# Designing a minibinder against an EthD domain-containing protein

Target sequence: MTEQNAPAIVYVSYQGTPQTRFDRDYYVAHHLPLVVRSWQRHGLESASAFFPAVEASGTIAICEIRFRDTAAMEAAFAAPETPAVMADVARFTDVQPDLARAVAL

Starting minibinder: MSLMEEMFSLFLRSLEQMMAEDPEEALRILRELLHGGDSAGSSRPGRLFSPEQRSVLERLERSAEEAVRERRRRQ

This is the structural model for those sequences.
């Protein structure tokens, strides 16, 4: 029960090389705003993007998404807006994101 | 089961509901999911999804095409 009330933190990461297509400008200017307006009413609290300071193979982009709780995260993933969010991924990259839950200590 | 697999399952339920309510919008979305990188030339939407995930989406695309054709025949 109490775990359902803890914030749900999701890291969305993309693995690749310096040659992997990843349009950072589109991601920040278009994709993340779409994510926020699509999921804000479903309990999204923040979405923050990070890119490596040095280009190398490995993680080429990562986003921290915070939801009010696990129920909010699941509602957002099932929301009527979510198919459009998923469809937008192809506009900035060819790689499938990896999603991981995180907890703060 | 990975979180990405959970997300895919949840979004599929939303997409199936869209199919029932607005098959033309569902078809537009499915085409973007399956073919959305093709206009740039070398992008391959298949790398975005596993073969199994892509197969599910392709079946839904065919269903949406049939639903749109049926709706248009009644007009």

All structures and effects here come from computer modelling, and none has been confirmed by experiment.

## The first helix and its surroundings

What happens when the starting binder takes M4F and Q53E? M4, in the first helix, rests against target Q96, P97 and L99, while Q53, in the third, only grazes target Q96.

Prediction: The modelled interaction gets stronger, and this mutant becomes the reference, the design that new mutants are built on and compared with. F4 keeps Q96 and P97 but trades L99 for target M86, and E53 hydrogen-bonds to Q96. Either the broad ring or the new bond could be responsible.

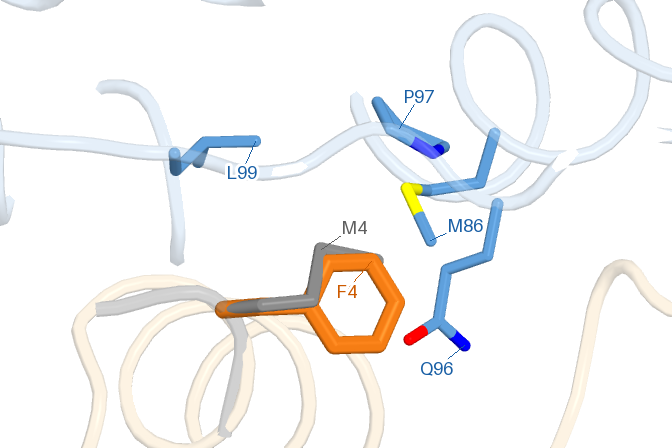
M4F beside target M86, Q96, P97 and L99, with the old side chain gray, the new one orange and target residues blue. Here and below, any dashes link polar atoms that lie close in one sampled model; the description keeps to bonds found in a majority of the models.

What does G37P do in the binder's loop, where G37 has no lasting contact with the target?

Prediction: The mutant finishes about level with the reference and is not kept. P37 leans on target R91, while binder I29 loses target A84, so gain and loss may cancel.

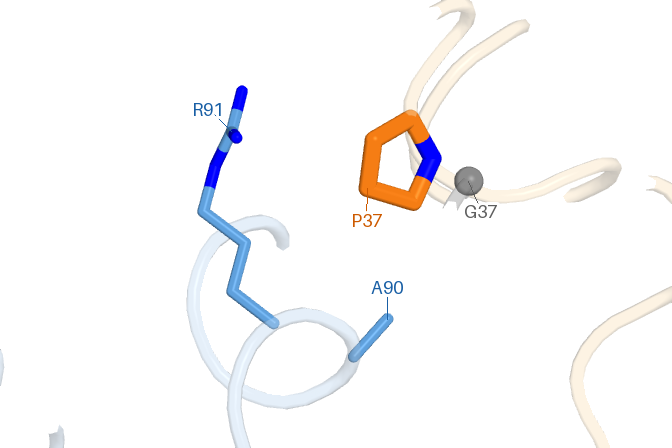
G37P near target A90 and R91.

How does L3K fare? Binder L3 nestles among target V10, M73, F77, L99, A100 and R101.

Prediction: The mutant is a far poorer predicted binder. Of those partners, K3 retains only L99. A charged lysine is probably ill suited to this largely hydrophobic pocket, especially with the positive R101 alongside.

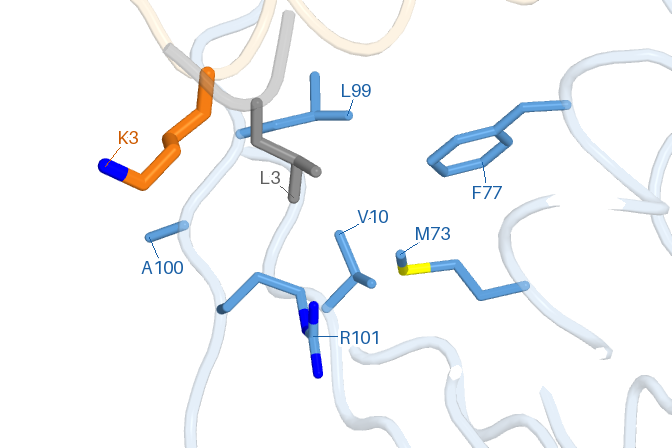
L3K with target V10, M73, F77, L99, A100 and R101.

What follows from E6I? Binder E6, in the first helix, sits close to another negative side chain, target E74.

Prediction: The predicted effect is positive, and the mutant becomes the reference. I6 makes no steady contact of its own, so relief of charge repulsion is the likely reason. Elsewhere, binder A40 meets target R91, and binder F49 leaves target M86.

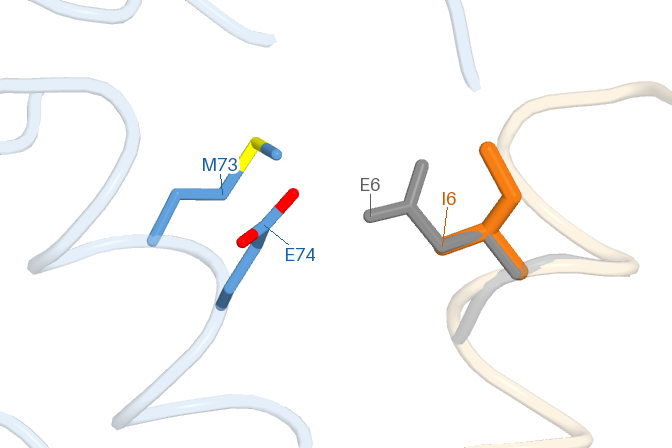
E6I near target M73 and E74.

What about L3Y together with I29F? L3 occupies the pocket formed by target V10, M73, L99, A100 and R101, and I29, in the second helix, lies against target P83 and A84.

Prediction: The modelled interaction gets much weaker. F29 keeps the same partners, but Y3 reaches only L99 and R101. The tyrosine may be too bulky for the pocket, although I29F could share the blame.

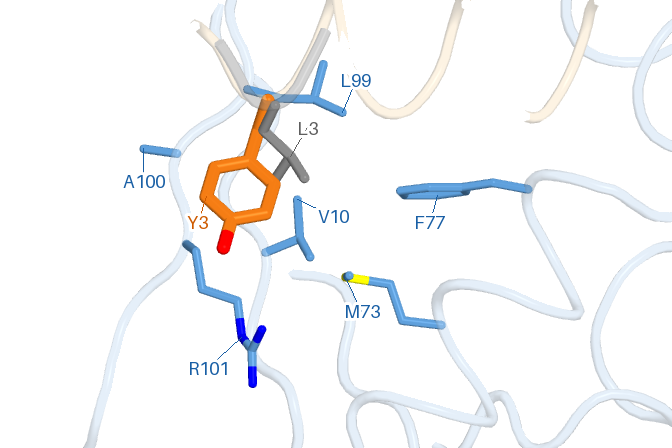
L3Y with target V10, M73, F77, L99, A100 and R101.

How does the binder respond to L3D and F4E? L3 fills that same pocket, and F4 covers target M86, Q96 and P97.

Prediction: This mutant comes out far behind in the prediction. The binder shifts on the target. D3 forms a salt bridge and a backbone hydrogen bond with R101 but abandons the rest of the pocket, while E4 lands near the like-charged target D98. The new polar bonds apparently cannot replace the lost hydrophobic packing.

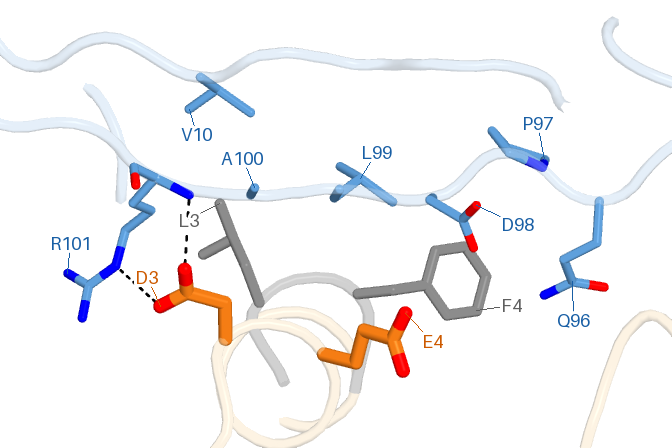
L3D and F4E with target V10 and the stretch from Q96 to R101.

## The loop and its neighbouring helices

What is the effect of G46V, at a binder loop position with no steady hold on the target?

Prediction: The predicted effect is strongly negative. V46 merely brushes target D94, and the loop's contacts rearrange: binder S42 loses its hydrogen bond to D94, and binder L48 leaves target A90 while gaining Q96 and P97. Glycine may permit a backbone shape that branched valine resists.

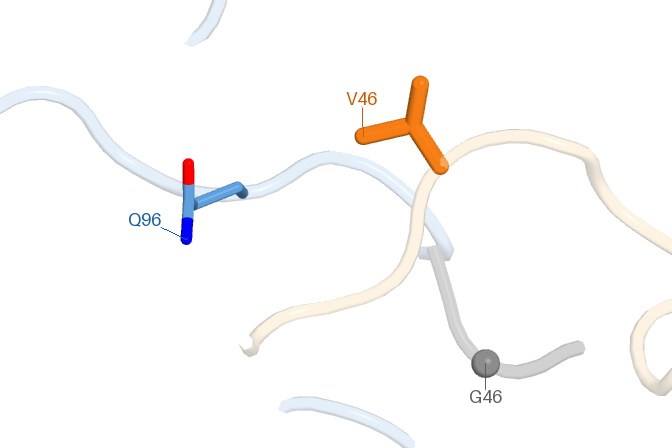
G46V near target Q96, with the old binder superimposed on the new pose.

Where do L3I and A40V leave the design? L3 sits in the pocket by target V10 and M73, and A40, in the loop, touches target R91.

Prediction: They leave a much poorer predicted binder. I3 holds target L99, A100 and R101 and adds F77, but misses V10 and M73. V40 loses its contact with the target. Isoleucine's earlier branch point may fit the pocket badly, though the two changes cannot be separated.

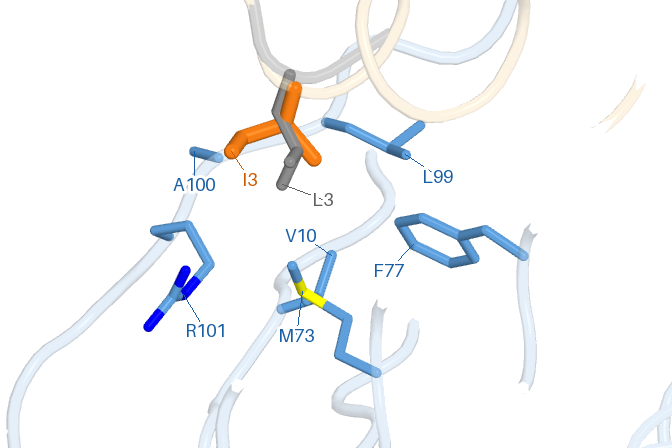
L3I with target V10, M73, F77, L99, A100 and R101.

What comes of pairing E32M with G41Y? E32, in the second helix, touches target A87 and forms a salt bridge with R91, while loop residue G41 just skims target R21.

Prediction: The modelled interaction becomes far weaker. M32 stays on A87 without the salt bridge, and Y41 gains no real hold on R21. The missing charge, the loss of a flexible glycine, or both could be at fault.

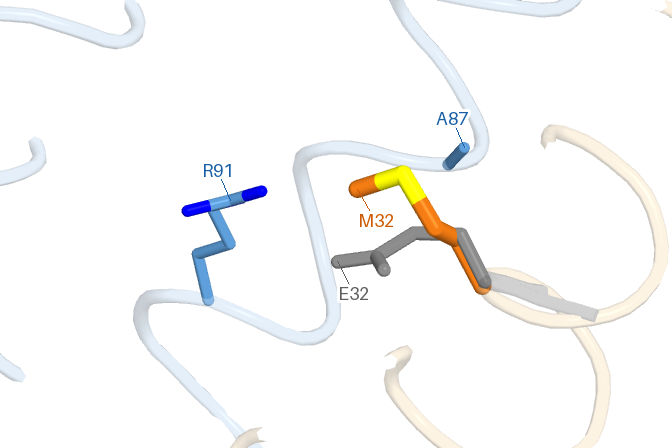
E32M beside target A87 and R91.

How does L33M compare with the reference? Binder L33, in the second helix, presses on target M86 and A87.

Prediction: The mutant comes out behind in the prediction. M33 has the same partners, so its own contacts do not explain the drop. In the binder's loop, A40 loses target R91 and S42 loses its bond to target D94, which may reflect a small repositioning.

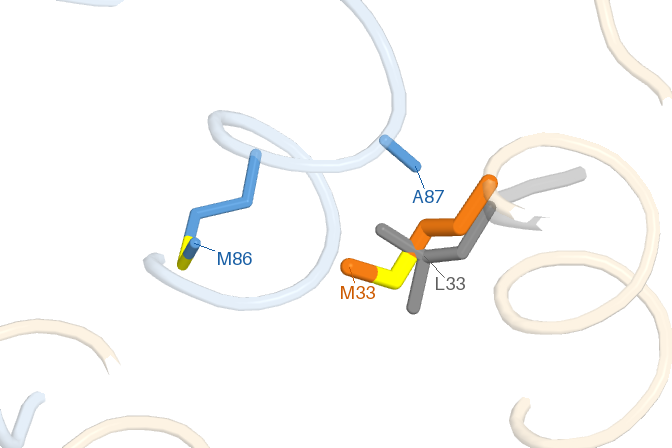
L33M against target M86 and A87.

What does L48V do? Binder L48, in the loop, lies on target V89, A90, D94 and V95, and its backbone hydrogen-bonds to Q96.

Prediction: The predicted effect is negative. V48 preserves the backbone bond and most of the packing but no longer reaches V95, and the loop contacts of binder A40 and S42 lapse. Valine seems too short to fill this site.

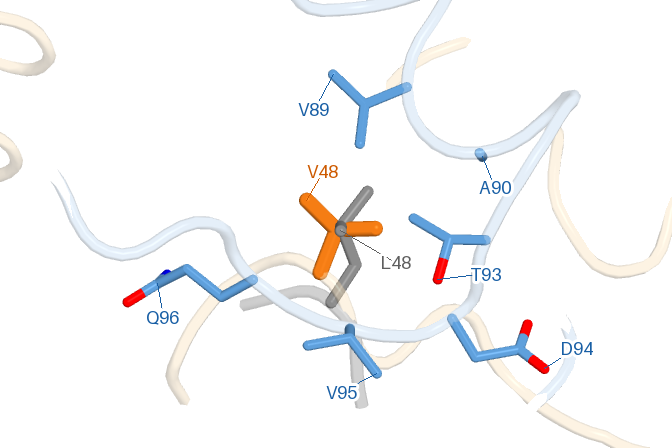
L48V with target V89, A90 and T93 through Q96.

What if S42P is combined with E53Q, which restores the starting glutamine? Binder S42 hydrogen-bonds to target D94, and binder E53 to target Q96.

Prediction: The mutant falls far behind in the prediction. Both bonds disappear: P42 has no lasting contact, and Q53 only grazes Q96. Proline lacks serine's hydroxyl and may also distort the loop, but neither change can be singled out.

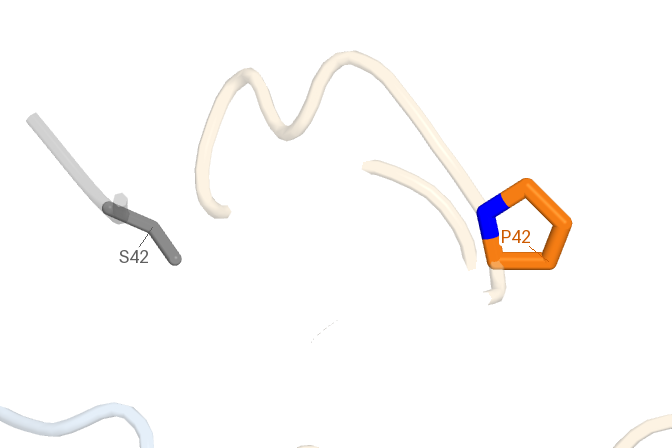
S42P, with the old binder superimposed on the new pose and no target residue close enough to draw.

## Around target P83, M86 and R91

How do S14R and E53R fare together? S14, in the first helix, touches target P83 and hydrogen-bonds to the backbone of A79, while E53 bonds to target Q96.

Prediction: The result is a far poorer predicted binder. R14 bonds to the backbone of target A78 instead and spreads over A79, P80 and P83, and R53 still bonds to Q96. Binder L10, I29 and A40 each lose a partner, so the long arginines may be nudging the binder out of place.

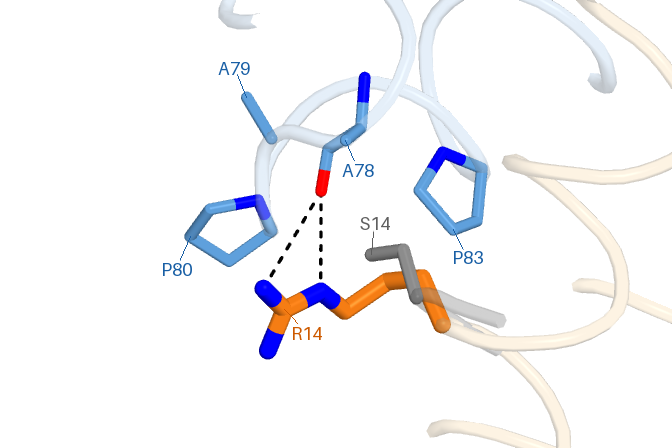
S14R with target A78, A79, P80 and P83.

What happens with F11A and G37P? F11, in the first helix, lies across target P83 and M86, and G37 has only glancing contact with target R21 and A90.

Prediction: The mutant comes out ahead in the prediction and becomes the reference. A11 keeps P83, binder F8 takes up contact with M86, and P37 rests on target R91. The smaller side chain may let the helix settle differently. G37P alone was neutral in an earlier reference, which hints at a role for F11A without isolating it.

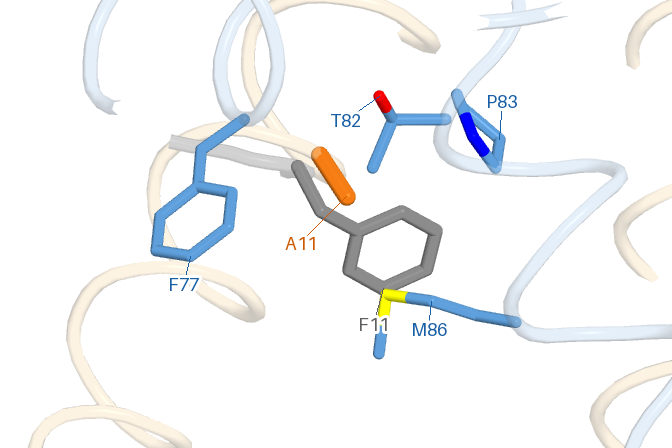
F11A with target F77, T82, P83 and M86.

What is the outcome of E32R with L33D? Binder E32 pairs with the positive target R91, and binder L33 packs against target M86 and A87.

Prediction: The predicted effect is severely negative. No reliable pose emerges, so the new contacts are unknown. Plausibly R32 repels R91, while D33 puts a charge against a hydrophobic surface.

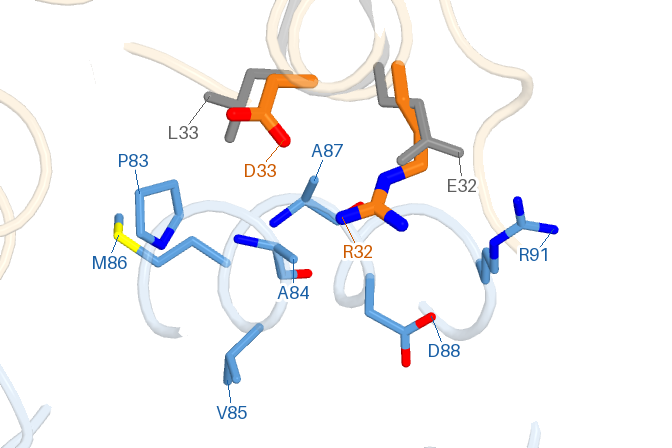
L33D and E32R, superimposed on the earlier design's pose, with target P83 through D88 and R91.

What does S9D do, given that binder S9, in the first helix, makes no steady contact with the target?

Prediction: The modelled interaction is essentially unchanged, and the reference stays. D9 also stays clear of the target, which probably explains why its charge is tolerated.

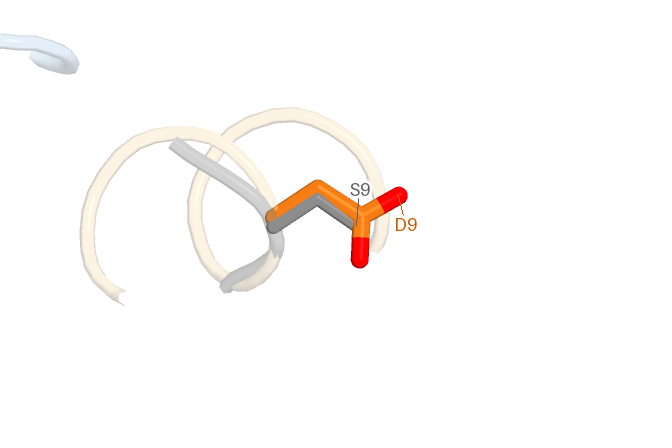
S9D, with no target residue close enough to draw.

How about F8R with R44E? Binder F8 rests on target M86, and R44, in the loop, lightly brushes target D94.

Prediction: The modelled interaction gets weaker. R8 still touches M86 and E44 still brushes D94, but binder L48 loses target A90 and its backbone bond to Q96. Arginine may suit M86 less well than a ring does, or the acid near D94 may unsettle the loop.

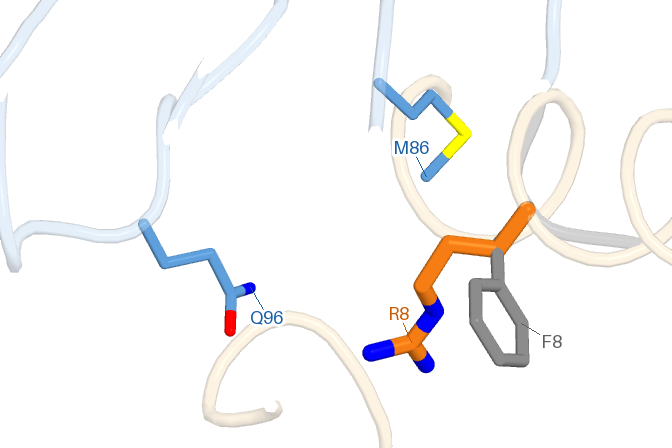
F8R near target M86 and Q96.

What do F4Y and L15I bring? Binder F4 covers target M86, Q96 and P97, and L15, farther along the helix, touches target P83.

Prediction: The predicted effect is neutral, and the mutant is not kept. Y4 and I15 retain their predecessors' partners, suggesting that both sites accept a close chemical relative.

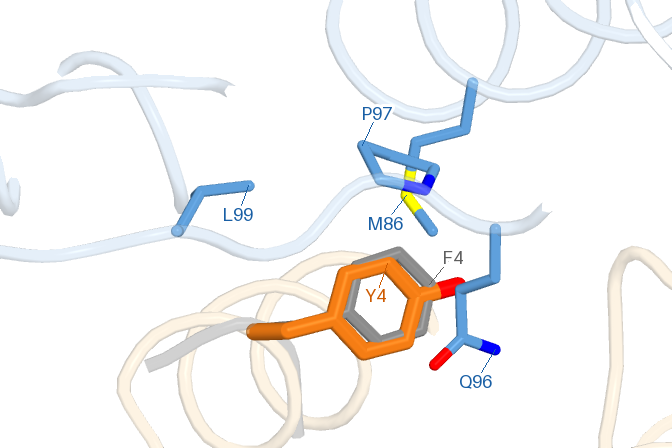
F4Y with target M86, Q96, P97 and L99.

What results from E32Q and F49H? Binder E32 makes the salt bridge to target R91, and loop residue F49 sits at the fringe of target M86 and Q96.

Prediction: The mutant roughly ties with the reference, which stays. Q32 gives up the salt bridge but packs against target A87 and hydrogen-bonds to its backbone, while H49 only skims Q96. The new contacts may compensate, so the salt bridge appears replaceable.

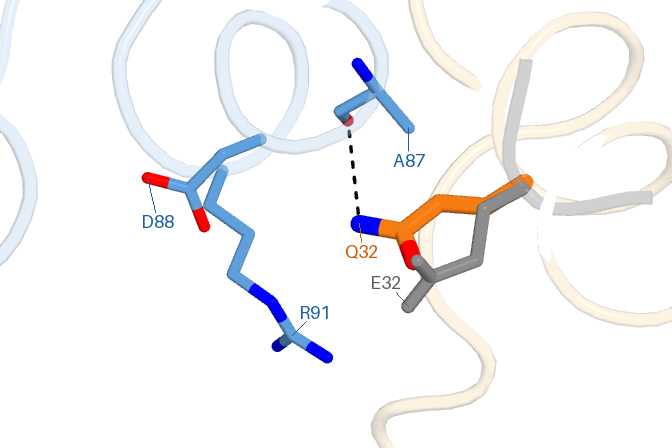
E32Q with target A87, D88 and R91.

## What the target wants from a binder

The best design carries M4F, E6I, F11A, G37P and Q53E. It is a far better predicted binder than the starting one, and its interface is modelled with confidence.

Final sequence: MSLFEIMFSLALRSLEQMMAEDPEEALRILRELLHGPDSAGSSRPGRLFSPEERSVLERLERSAEEAVRERRRRQ

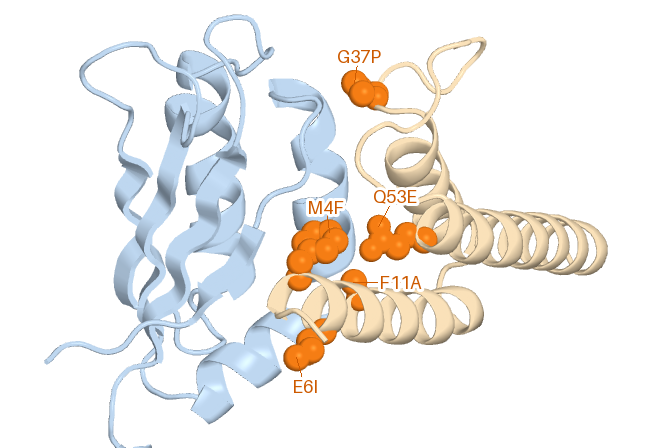
The final complex, with the target pale blue, the binder pale orange and side chains that differ from the start as orange spheres.

The predictions favor a hydrophobic face on the binder's first helix. Leucine suits position 3, against target V10, F77 and L99 through R101; every mutant replacing it falls far behind. Position 4 accepts phenylalanine or tyrosine over target M86, Q96 and P97. M7 and L10, never varied, cover target F77, and F8 meets M86. Small residues at 11 and 14 appear to suit target P83, and position 6 does better with isoleucine than with an acid near target E74.

Beyond that helix, the predictions favor leucine at binder position 33, on target M86 and A87, and at 48, on target V89, A90 and V95. Glycine is preferred to valine at 46. With evidence only from paired changes, glutamate or glutamine suits position 32 near target R91, and glutamate suits 53 beside target Q96.

The modelling argues against charges in the hydrophobic sites, like charges facing each other across the interface, and substitutions that disturb the loop's hold on target D94 through Q96.